# Reshaping a nanobody against a Pseudomonas GNAT family N-acetyltransferase

The surface that the nanobody covered on this Pseudomonas GNAT family N-acetyltransferase was built from helices, strands and their connecting loops. It mixed leucines and tyrosines with polar and charged side chains. All structures and shifts in binding described here were computed by a model that scored predicted interfaces, and none was measured.

Target sequence: MPTFELHAAQRDDWPCLDNLLQFYLHDLSQWLPLPLGAHGLFAMQSMEPYWRAAGTLPWLIRVDGQLVGFVTQDQQRRVAGAQYNLGYLFICRGWRRQGLGRAVVKQLLERYSGPWQVLHLEANRPARLFWSQVLEQLSGQPCLGQPCEADGYPATLYLCPGLPSSSTT

Starting nanobody: EVQLVESGGGVVQPGGSLRLSCAASGFTFSNYAMSWVRQAPGKGPEWVSSISGGEDNTLYADSVKGRFTISRDNSKNTLYLQMNSLRPEDTALYYCAKESELTKPLTYSSQGTLVTVSS

Predicted complex (target, then binder):
Amino acid sequence: MPTFELHAAQRDDWPCLDNLLQFYLHDLSQWLPLPLGAHGLFAMQSMEPYWRAAGTLPWLIRVDGQLVGFVTQDQQRRVAGAQYNLGYLFICRGWRRQGLGRAVVKQLLERYSGPWQVLHLEANRPARLFWSQVLEQLSGQPCLGQPCEADGYPATLYLCPGLPSSSTT
Amino acid sequence: EVQLVESGGGVVQPGGSLRLSCAASGFTFSNYAMSWVRQAPGKGPEWVSSISGGEDNTLYADSVKGRFTISRDNSKNTLYLQMNSLRPEDTALYYCAKESELTKPLTYSSQGTLVTVSS
Repeated sequence: MPTFELHAAQRDDWPCLDNLLQFYLHDLSQWLPLPLGAHGLFAMQSMEPYWRAAGTLPWLIRVDGQLVGFVTQDQQRRVAGAQYNLGYLFICRGWRRQGLGRAVVKQLLERYSGPWQVLHLEANRPARLFWSQVLEQLSGQPCLGQPCEADGYPATLYLCPGLPSSSTT
Repeated sequence: EVQLVESGGGVVQPGGSLRLSCAASGFTFSNYAMSWVRQAPGKGPEWVSSISGGEDNTLYADSVKGRFTISRDNSKNTLYLQMNSLRPEDTALYYCAKESELTKPLTYSSQGTLVTVSS
């Protein structure tokens, strides 16, 4: 697993986040009808309200100074017991399947005690495998997904209680 | 295409009440969470409240909790915001927004409805 850093994104980083989001949306277009606009970008409203929203924390992910992705925590919770929602997690394809995604999630859960909500599209089987395994491994107990619907599509929702506070002593 | 049209704004004294409505068309209303967002003069947008497509989950900003109630009527494609105990700091242009839980962007109307709370 490569050594990485999470850098809190500042206002000057928002255009970078917008660009990384285009690659995230391209991955999602495998399962969702996401049309391109006239300039070859996925058509979206301005993301500024999301980046600016109270309780939204965007992080840039770097390996040896190289930008490799981003992750957000936000307040788009549908479960009242959740303290945080994991909004986006994107890692550039060349950096995947090296344990980086799990390590990023572990660091967030260490910094911010839960409970955490995670929501993913059910058809996204890589996300299903990732989240079901990672959340169980990190919490030390099964974290079963609940079937739900997001934007009219089948989805899976997890409520993860967070990391075990301390082991036996 | 997606159309969101707000109404129900106006001028009211502190402590008063207003009910905002948002008529939606151009998408399957019941499939999407909906939000109210407000923008005070000279400030950025502020999220106020959200409601799930099934009407069973509501969230509120701390500044409005206990005073505002979000609701929807999926048979009429209409979103509502009941605003009670209004304060001068609630003065803003109020927009309804269609949310995407999968992609996160909000779709706003172009107009909004103005709420002015002053004595």

Numbering runs sequentially along each chain, without an antibody scheme. At the start, the binder's CDR3 loop made most of the contacts. Its L102 lay against target L32, L121, A150, D151 and Y153, while its T103 touched target L25 and L34 and formed a backbone hydrogen bond to Y88. Target D151 was hydrogen-bonded to binder S100, with further backbone bonds to binder E101 and L102. Each design was made from the best one so far, the baseline, and compared with it.

## 1. K104V

K104V was inferior to the starting baseline by the score. The binder's lysine had rested against target Y50, Q76 and Y88, whereas the valine design could not be placed with confidence. Valine branches right beside the backbone, and may have suited this stretch of CDR3 less well than a slender, flexible residue.

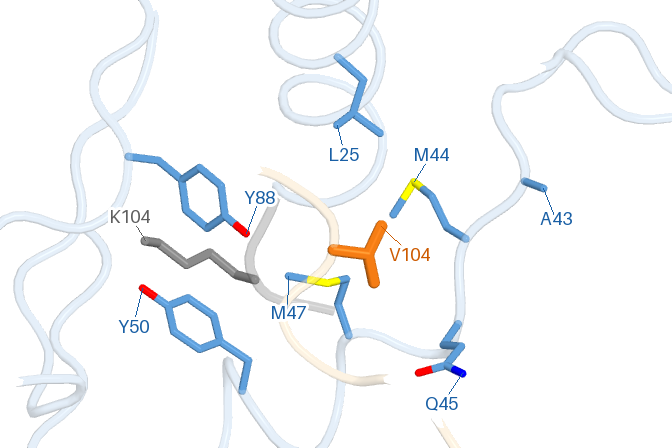
Binder K104V, with the old side chain in gray and the new in orange, among blue target residues including M47, Y50 and Y88. Here and below, any dashes link polar atoms that lie close in one sampled model; the text goes by what most predictions agree on, which may be fewer bonds.

## 2. G54F

G54F proved superior by the score and became the baseline. The glycine, in the binder's CDR2, had made no consistent contact. The phenylalanine reached target R77 and A80, and binder N31 in CDR1 now leaned on target R78. An aromatic ring can cover both an alanine methyl and the hydrocarbon stem of an arginine, so the gain probably came from extending the interface onto this target loop.

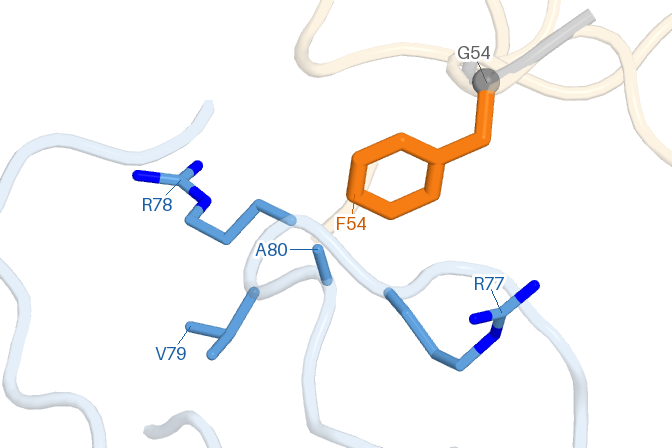
Binder G54F beside target R77, R78, V79 and A80, with the old binder laid onto the new pose.

## 3. K104Y+L106T

By the score, K104Y+L106T was inferior. In the G54F baseline, binder K104 lay against target M47, Y50, G87 and Y88 and hydrogen-bonded to Q76, while binder L106 touched target Q45. No reliable pose emerged for the new pair. The rigid ring may have fitted poorly, or the shorter threonine may have given up packing, but the effects could not be separated.

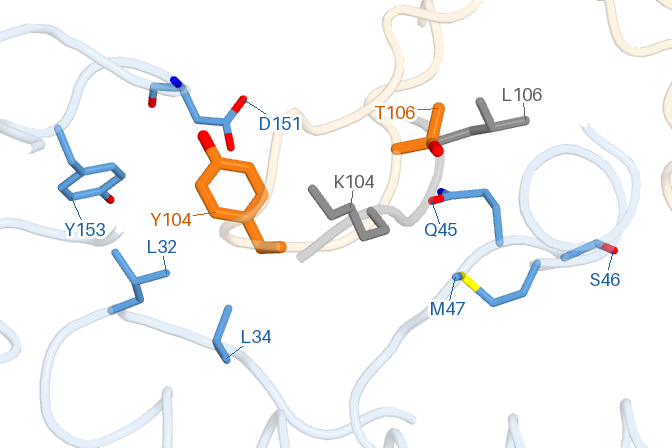
Binder K104Y+L106T laid onto the earlier design's pose, with target residues including Q45, S46 and M47.

## 4. N31S+S100V

The pair N31S+S100V came out far inferior by the score. Binder N31 had contacted target R78, and binder S100 had hydrogen-bonded to target D151; afterwards the placement was too uncertain to read contacts. Valine has no hydroxyl to offer a carboxylate, which made that hydrogen bond a plausible loss, although shortening residue 31 could also have contributed.

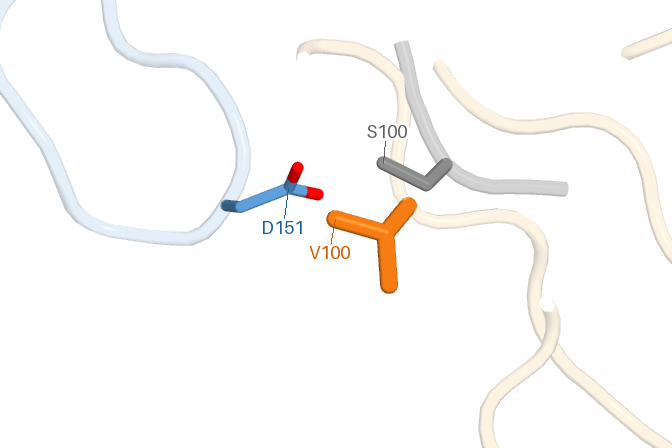
The binder's S100V change beside target D151.

## 5. K104I

With K104I, the design was inferior by the score. The model found no convincing arrangement to replace the binder lysine's packing around target Y50 and Y88 and its hydrogen bond to Q76. Isoleucine shares valine's early branch, and the result suggested that extra hydrocarbon could not compensate for an awkward shape.

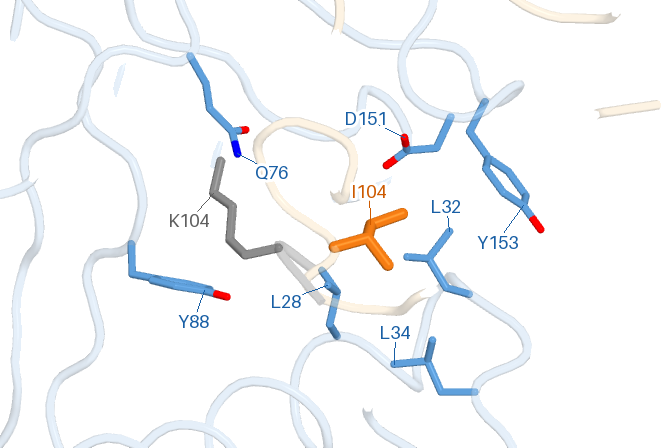
Binder K104I laid onto the earlier design's pose, with target residues including Q76, Y88 and D151.

## 6. E101L

E101L left the score about level and was not kept. Binder E101 had formed a salt bridge with target R78 but also sat near the like charge of target D151. Leucine removed both interactions while retaining the packing on target A150 and the backbone hydrogen bond to D151. The lost attraction and the relieved repulsion may have roughly cancelled.

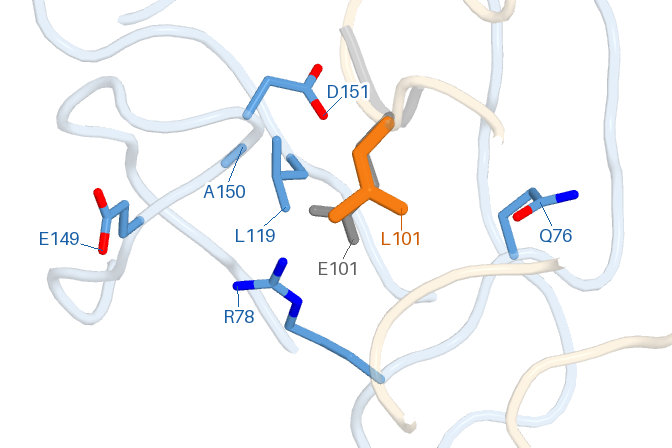
Binder E101L among target residues including R78, L119, A150 and D151.

## 7. S100D+T103F

S100D+T103F was far inferior to the baseline by the score. Binder S100 had bonded to target D151, and binder T103 had fitted against target L25 and L34 with a backbone bond to Y88. Without a trustworthy new pose, chemistry offered two possible explanations: aspartate would bring a negative charge up to D151, and phenylalanine might overfill the space beside the leucines.

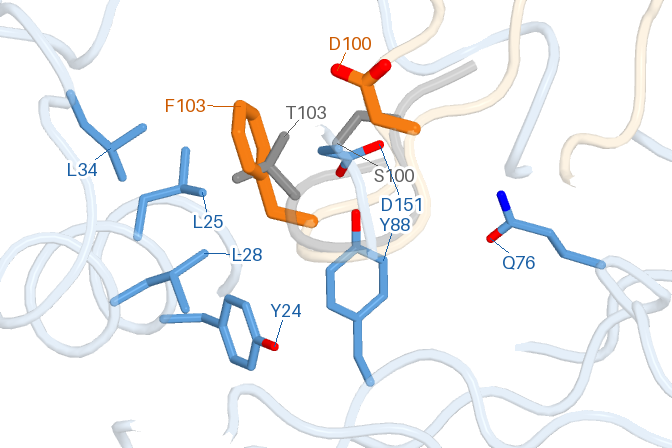
Binder S100D+T103F with target residues including L25, L34, Y88 and D151.

## 8. N31E

The score ranked N31E inferior. The binder's asparagine had rested on target R78, so a glutamate there might have been expected to form a salt bridge. The prediction did not settle on a dependable pose, however, and the contacts left the loss unexplained.

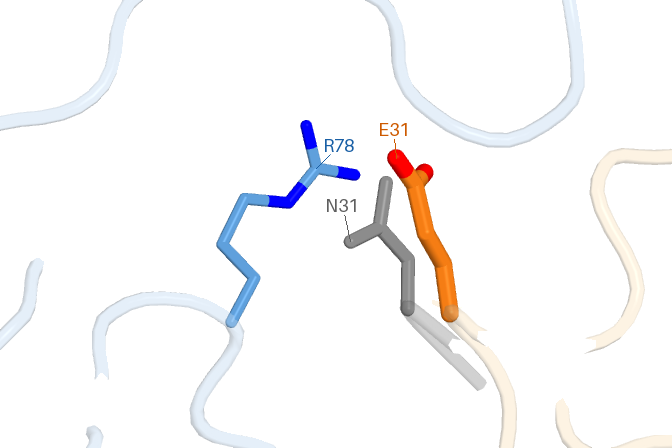
Binder N31E beside target R78.

## 9. K104L

K104L also turned out inferior by the score. The binder lysine's contacts with target M47, Y50, Q76, G87 and Y88 gave way to an uncertain placement. Leucine branches farther out than valine or isoleucine, so branching next to the backbone could not be the whole explanation. The position seemed to disfavor hydrophobic bulk more generally.

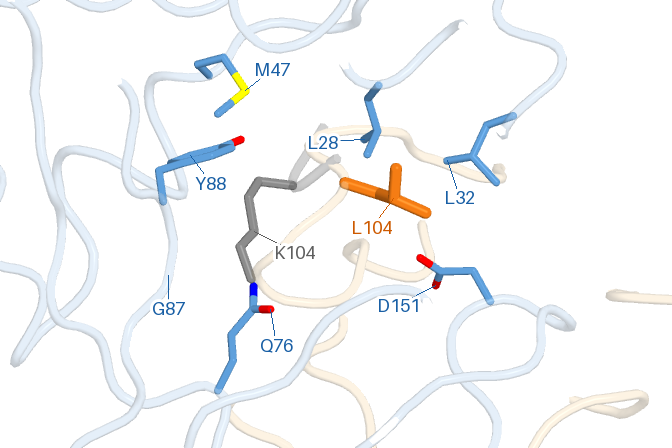
Binder K104L laid onto the earlier design's pose, with target residues including M47, Q76, G87 and Y88.

## 10. E99D+Y108R

Combined as E99D+Y108R, these changes were far inferior by the score. At the two ends of CDR3, binder E99 had hydrogen-bonded to target Q76 and binder Y108 had lain against target Q45. Neither replacement could be located reliably. Aspartate, one carbon shorter, may have fallen short of its partner, while arginine exchanged a flat ring for a mobile charge; either could have mattered.

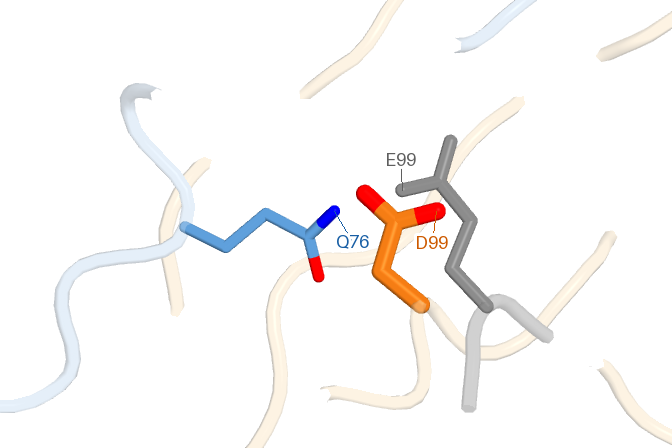
The binder's E99D change beside target Q76.

## 11. L102A+Y108N

L102A+Y108N gave a design that was inferior by the score. Binder L102 had occupied the largely nonpolar patch around target L32, L121 and A150, and binder Y108 had covered target Q45. The new complex was not confidently predicted. Both changes made side chains smaller, so lost packing was a reasonable inference, though neither was tested alone.

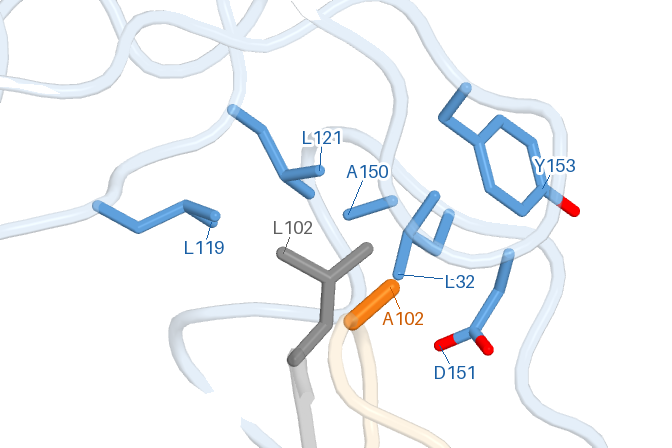
The binder's L102A change among target residues including L32, L121, A150 and Y153.

## 12. T107S

T107S was about even with the baseline by the score, and threonine stayed. Binder T107 had no persistent partner, and serine only grazed target Q45. Removing a methyl group at the edge of the interface apparently mattered little.

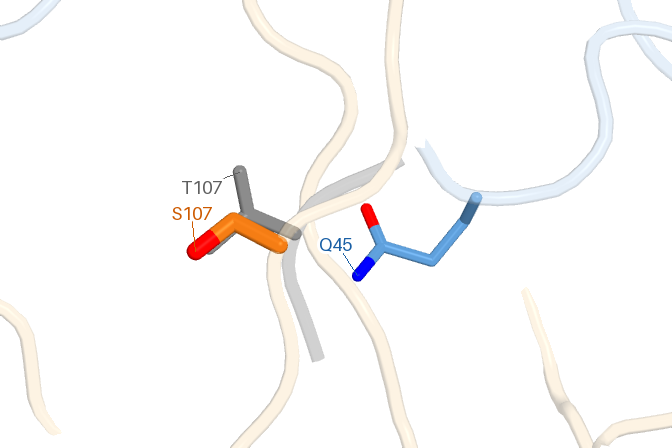
Binder T107S near target Q45.

## 13. K104G+P105A

K104G+P105A was far superior by the score and joined G54F in the baseline. The binder gave up its lysine contacts around target Y50, Q76 and Y88, and G104 instead made a backbone hydrogen bond to target Q45. Binder A105 touched target M44, as the proline had.

Contacts also shifted well beyond these residues. Binder D56 gained a salt bridge to target R78, and binder E99 gained one to target R77. Binder E101 lost its bridge to R78 and met target L119, while binder N31 and F54 left R78 and R77, respectively. Glycine permits unusual backbone angles and replacing proline releases a constraint, so a more pliable CDR3 may have let the interface resettle. The credit belonged to the pair, since neither change was isolated.

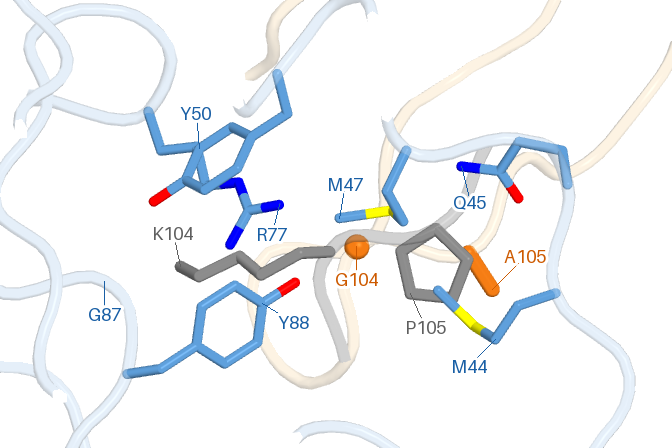
Binder K104G+P105A with target residues including M44, Q45, R77 and Y88.

## 14. E101L

Made on this baseline, E101L was far superior by the score and was carried forward. The binder's glutamate had by now been touching only target L119. Leucine kept that contact, added target R77, V79 and A150, and made a backbone hydrogen bond to D151.

In design 6, the same change had cost a salt bridge. Here target R78 was already paired with binder D56, so leucine could presumably gain nonpolar packing without paying that price.

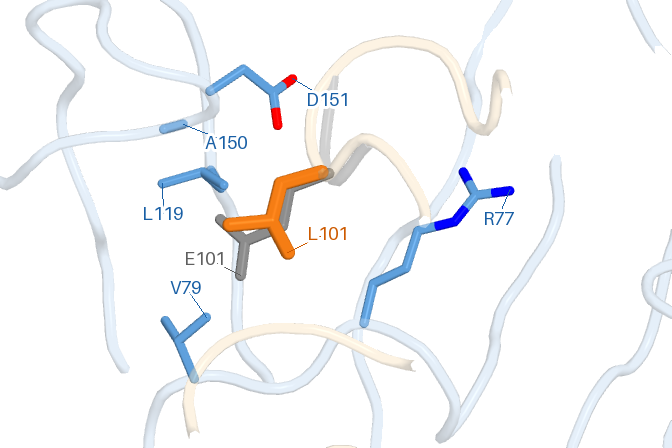
Binder E101L among target R77, V79, L119, A150 and D151.

## 15. L102M+G104D

By the score, L102M+G104D was far inferior. Binder M102 traded target L32 for L119 and lost the backbone bond to D151. Binder D104 pressed against target Q45 and M47 without glycine's backbone bond to Q45.

Elsewhere, binder T103 switched its backbone bond from target Y88 to R77, binder E99 lost its salt bridge to R77, and binder A105 left target M44. A new contact between binder S52 and target Q76 evidently did not compensate. One or both changes seemed to have unseated the loop.

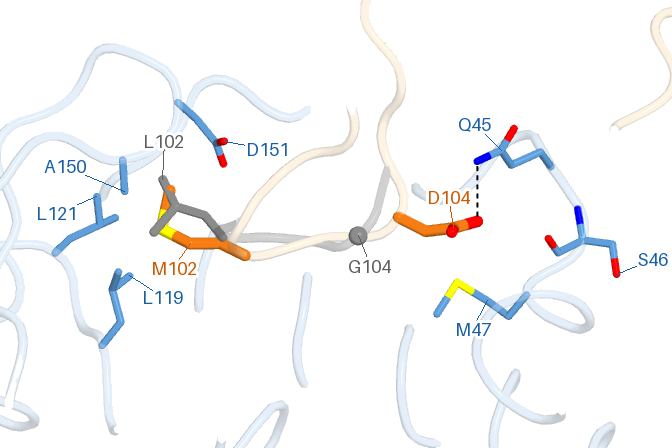
Binder L102M+G104D with target residues including Q45, M47, L119, L121 and D151.

## 16. A105E

A105E made no clear difference to the score, so alanine remained. The binder's glutamate contacted target M44 just as alanine had, and found no charged partner. The contact probably needed only the carbons nearest the backbone, leaving room for the rest of the side chain.

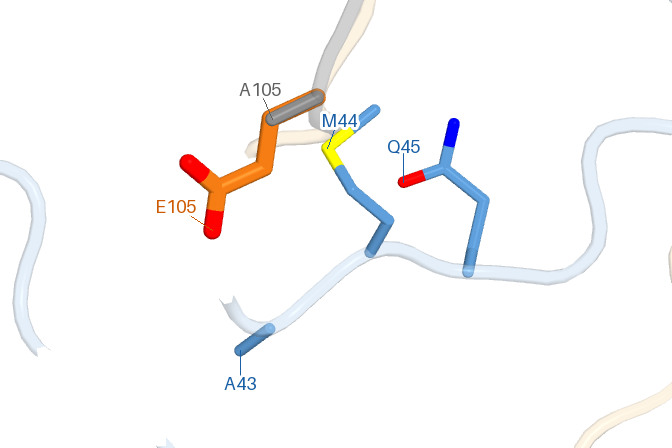
Binder A105E beside target A43, M44 and Q45.

## 17. G104E

G104E was far inferior by the score. The binder's glutamate reached target M47, Y50, R77 and Y88, forming a salt bridge with R77 and a hydrogen bond with Y88. Yet glycine's backbone bond to target Q45 disappeared, binder T103 lost its backbone bond to Y88, and binder L101 came away from target V79. The new side-chain interactions apparently were worth less than the loop arrangement they displaced.

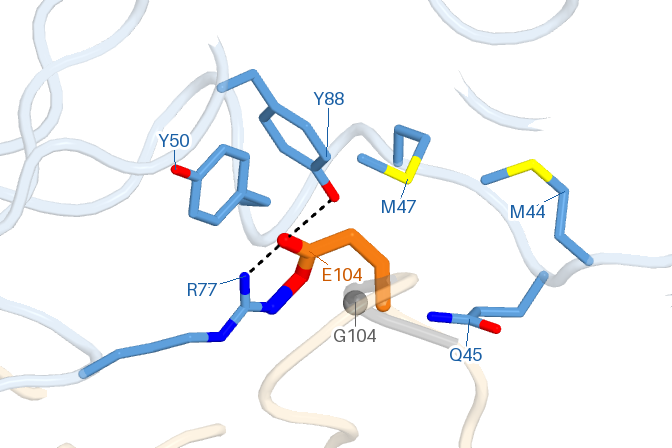
Binder G104E among target residues including Q45, M47, Y50, R77 and Y88.

## The best design and what the target wants

The best design was design 14, carrying G54F+E101L+K104G+P105A. It was far superior to the start by the score, and its interface was predicted with confidence.

Final sequence: EVQLVESGGGVVQPGGSLRLSCAASGFTFSNYAMSWVRQAPGKGPEWVSSISGFEDNTLYADSVKGRFTISRDNSKNTLYLQMNSLRPEDTALYYCAKESLLTGALTYSSQGTLVTVSS

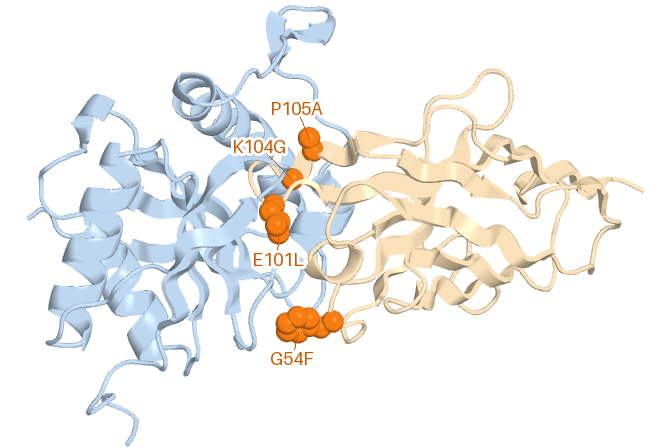
The whole final complex, with the target in pale blue, the binder in pale orange and the side chains that differ from the start as orange spheres.

The predictions favored a CDR3 that combined nonpolar packing with backbone hydrogen bonds. Leucines at binder positions 101 and 102 covered target L32, V79, L119, L121 and A150, and both made backbone bonds to D151. Small hydroxyl residues flanked them, binder S100 bonding to D151 and binder T103 meeting target L25 and Y88. Glycine at binder 104, introduced with alanine at 105, fared best, and leucine at 101 helped only once that pair was present. Binder position 105 also tolerated glutamate, and 107 tolerated serine.

Around this core, the model favored an aromatic ring at binder 54, which finally lay on target V79, A80 and G81. The best design also matched charges, pairing binder D56, E99 and K98 with target R78, R77 and D151, respectively.

The predictions argued most clearly against hydrophobic bulk or an acidic side chain at binder 104. They also disfavored replacing binder E99, S100, L102 or T103, although that evidence came only from paired changes. For predicted binding to this surface, added side-chain contacts were best avoided when they cost the loop its backbone hydrogen bonds to target Q45 and Y88.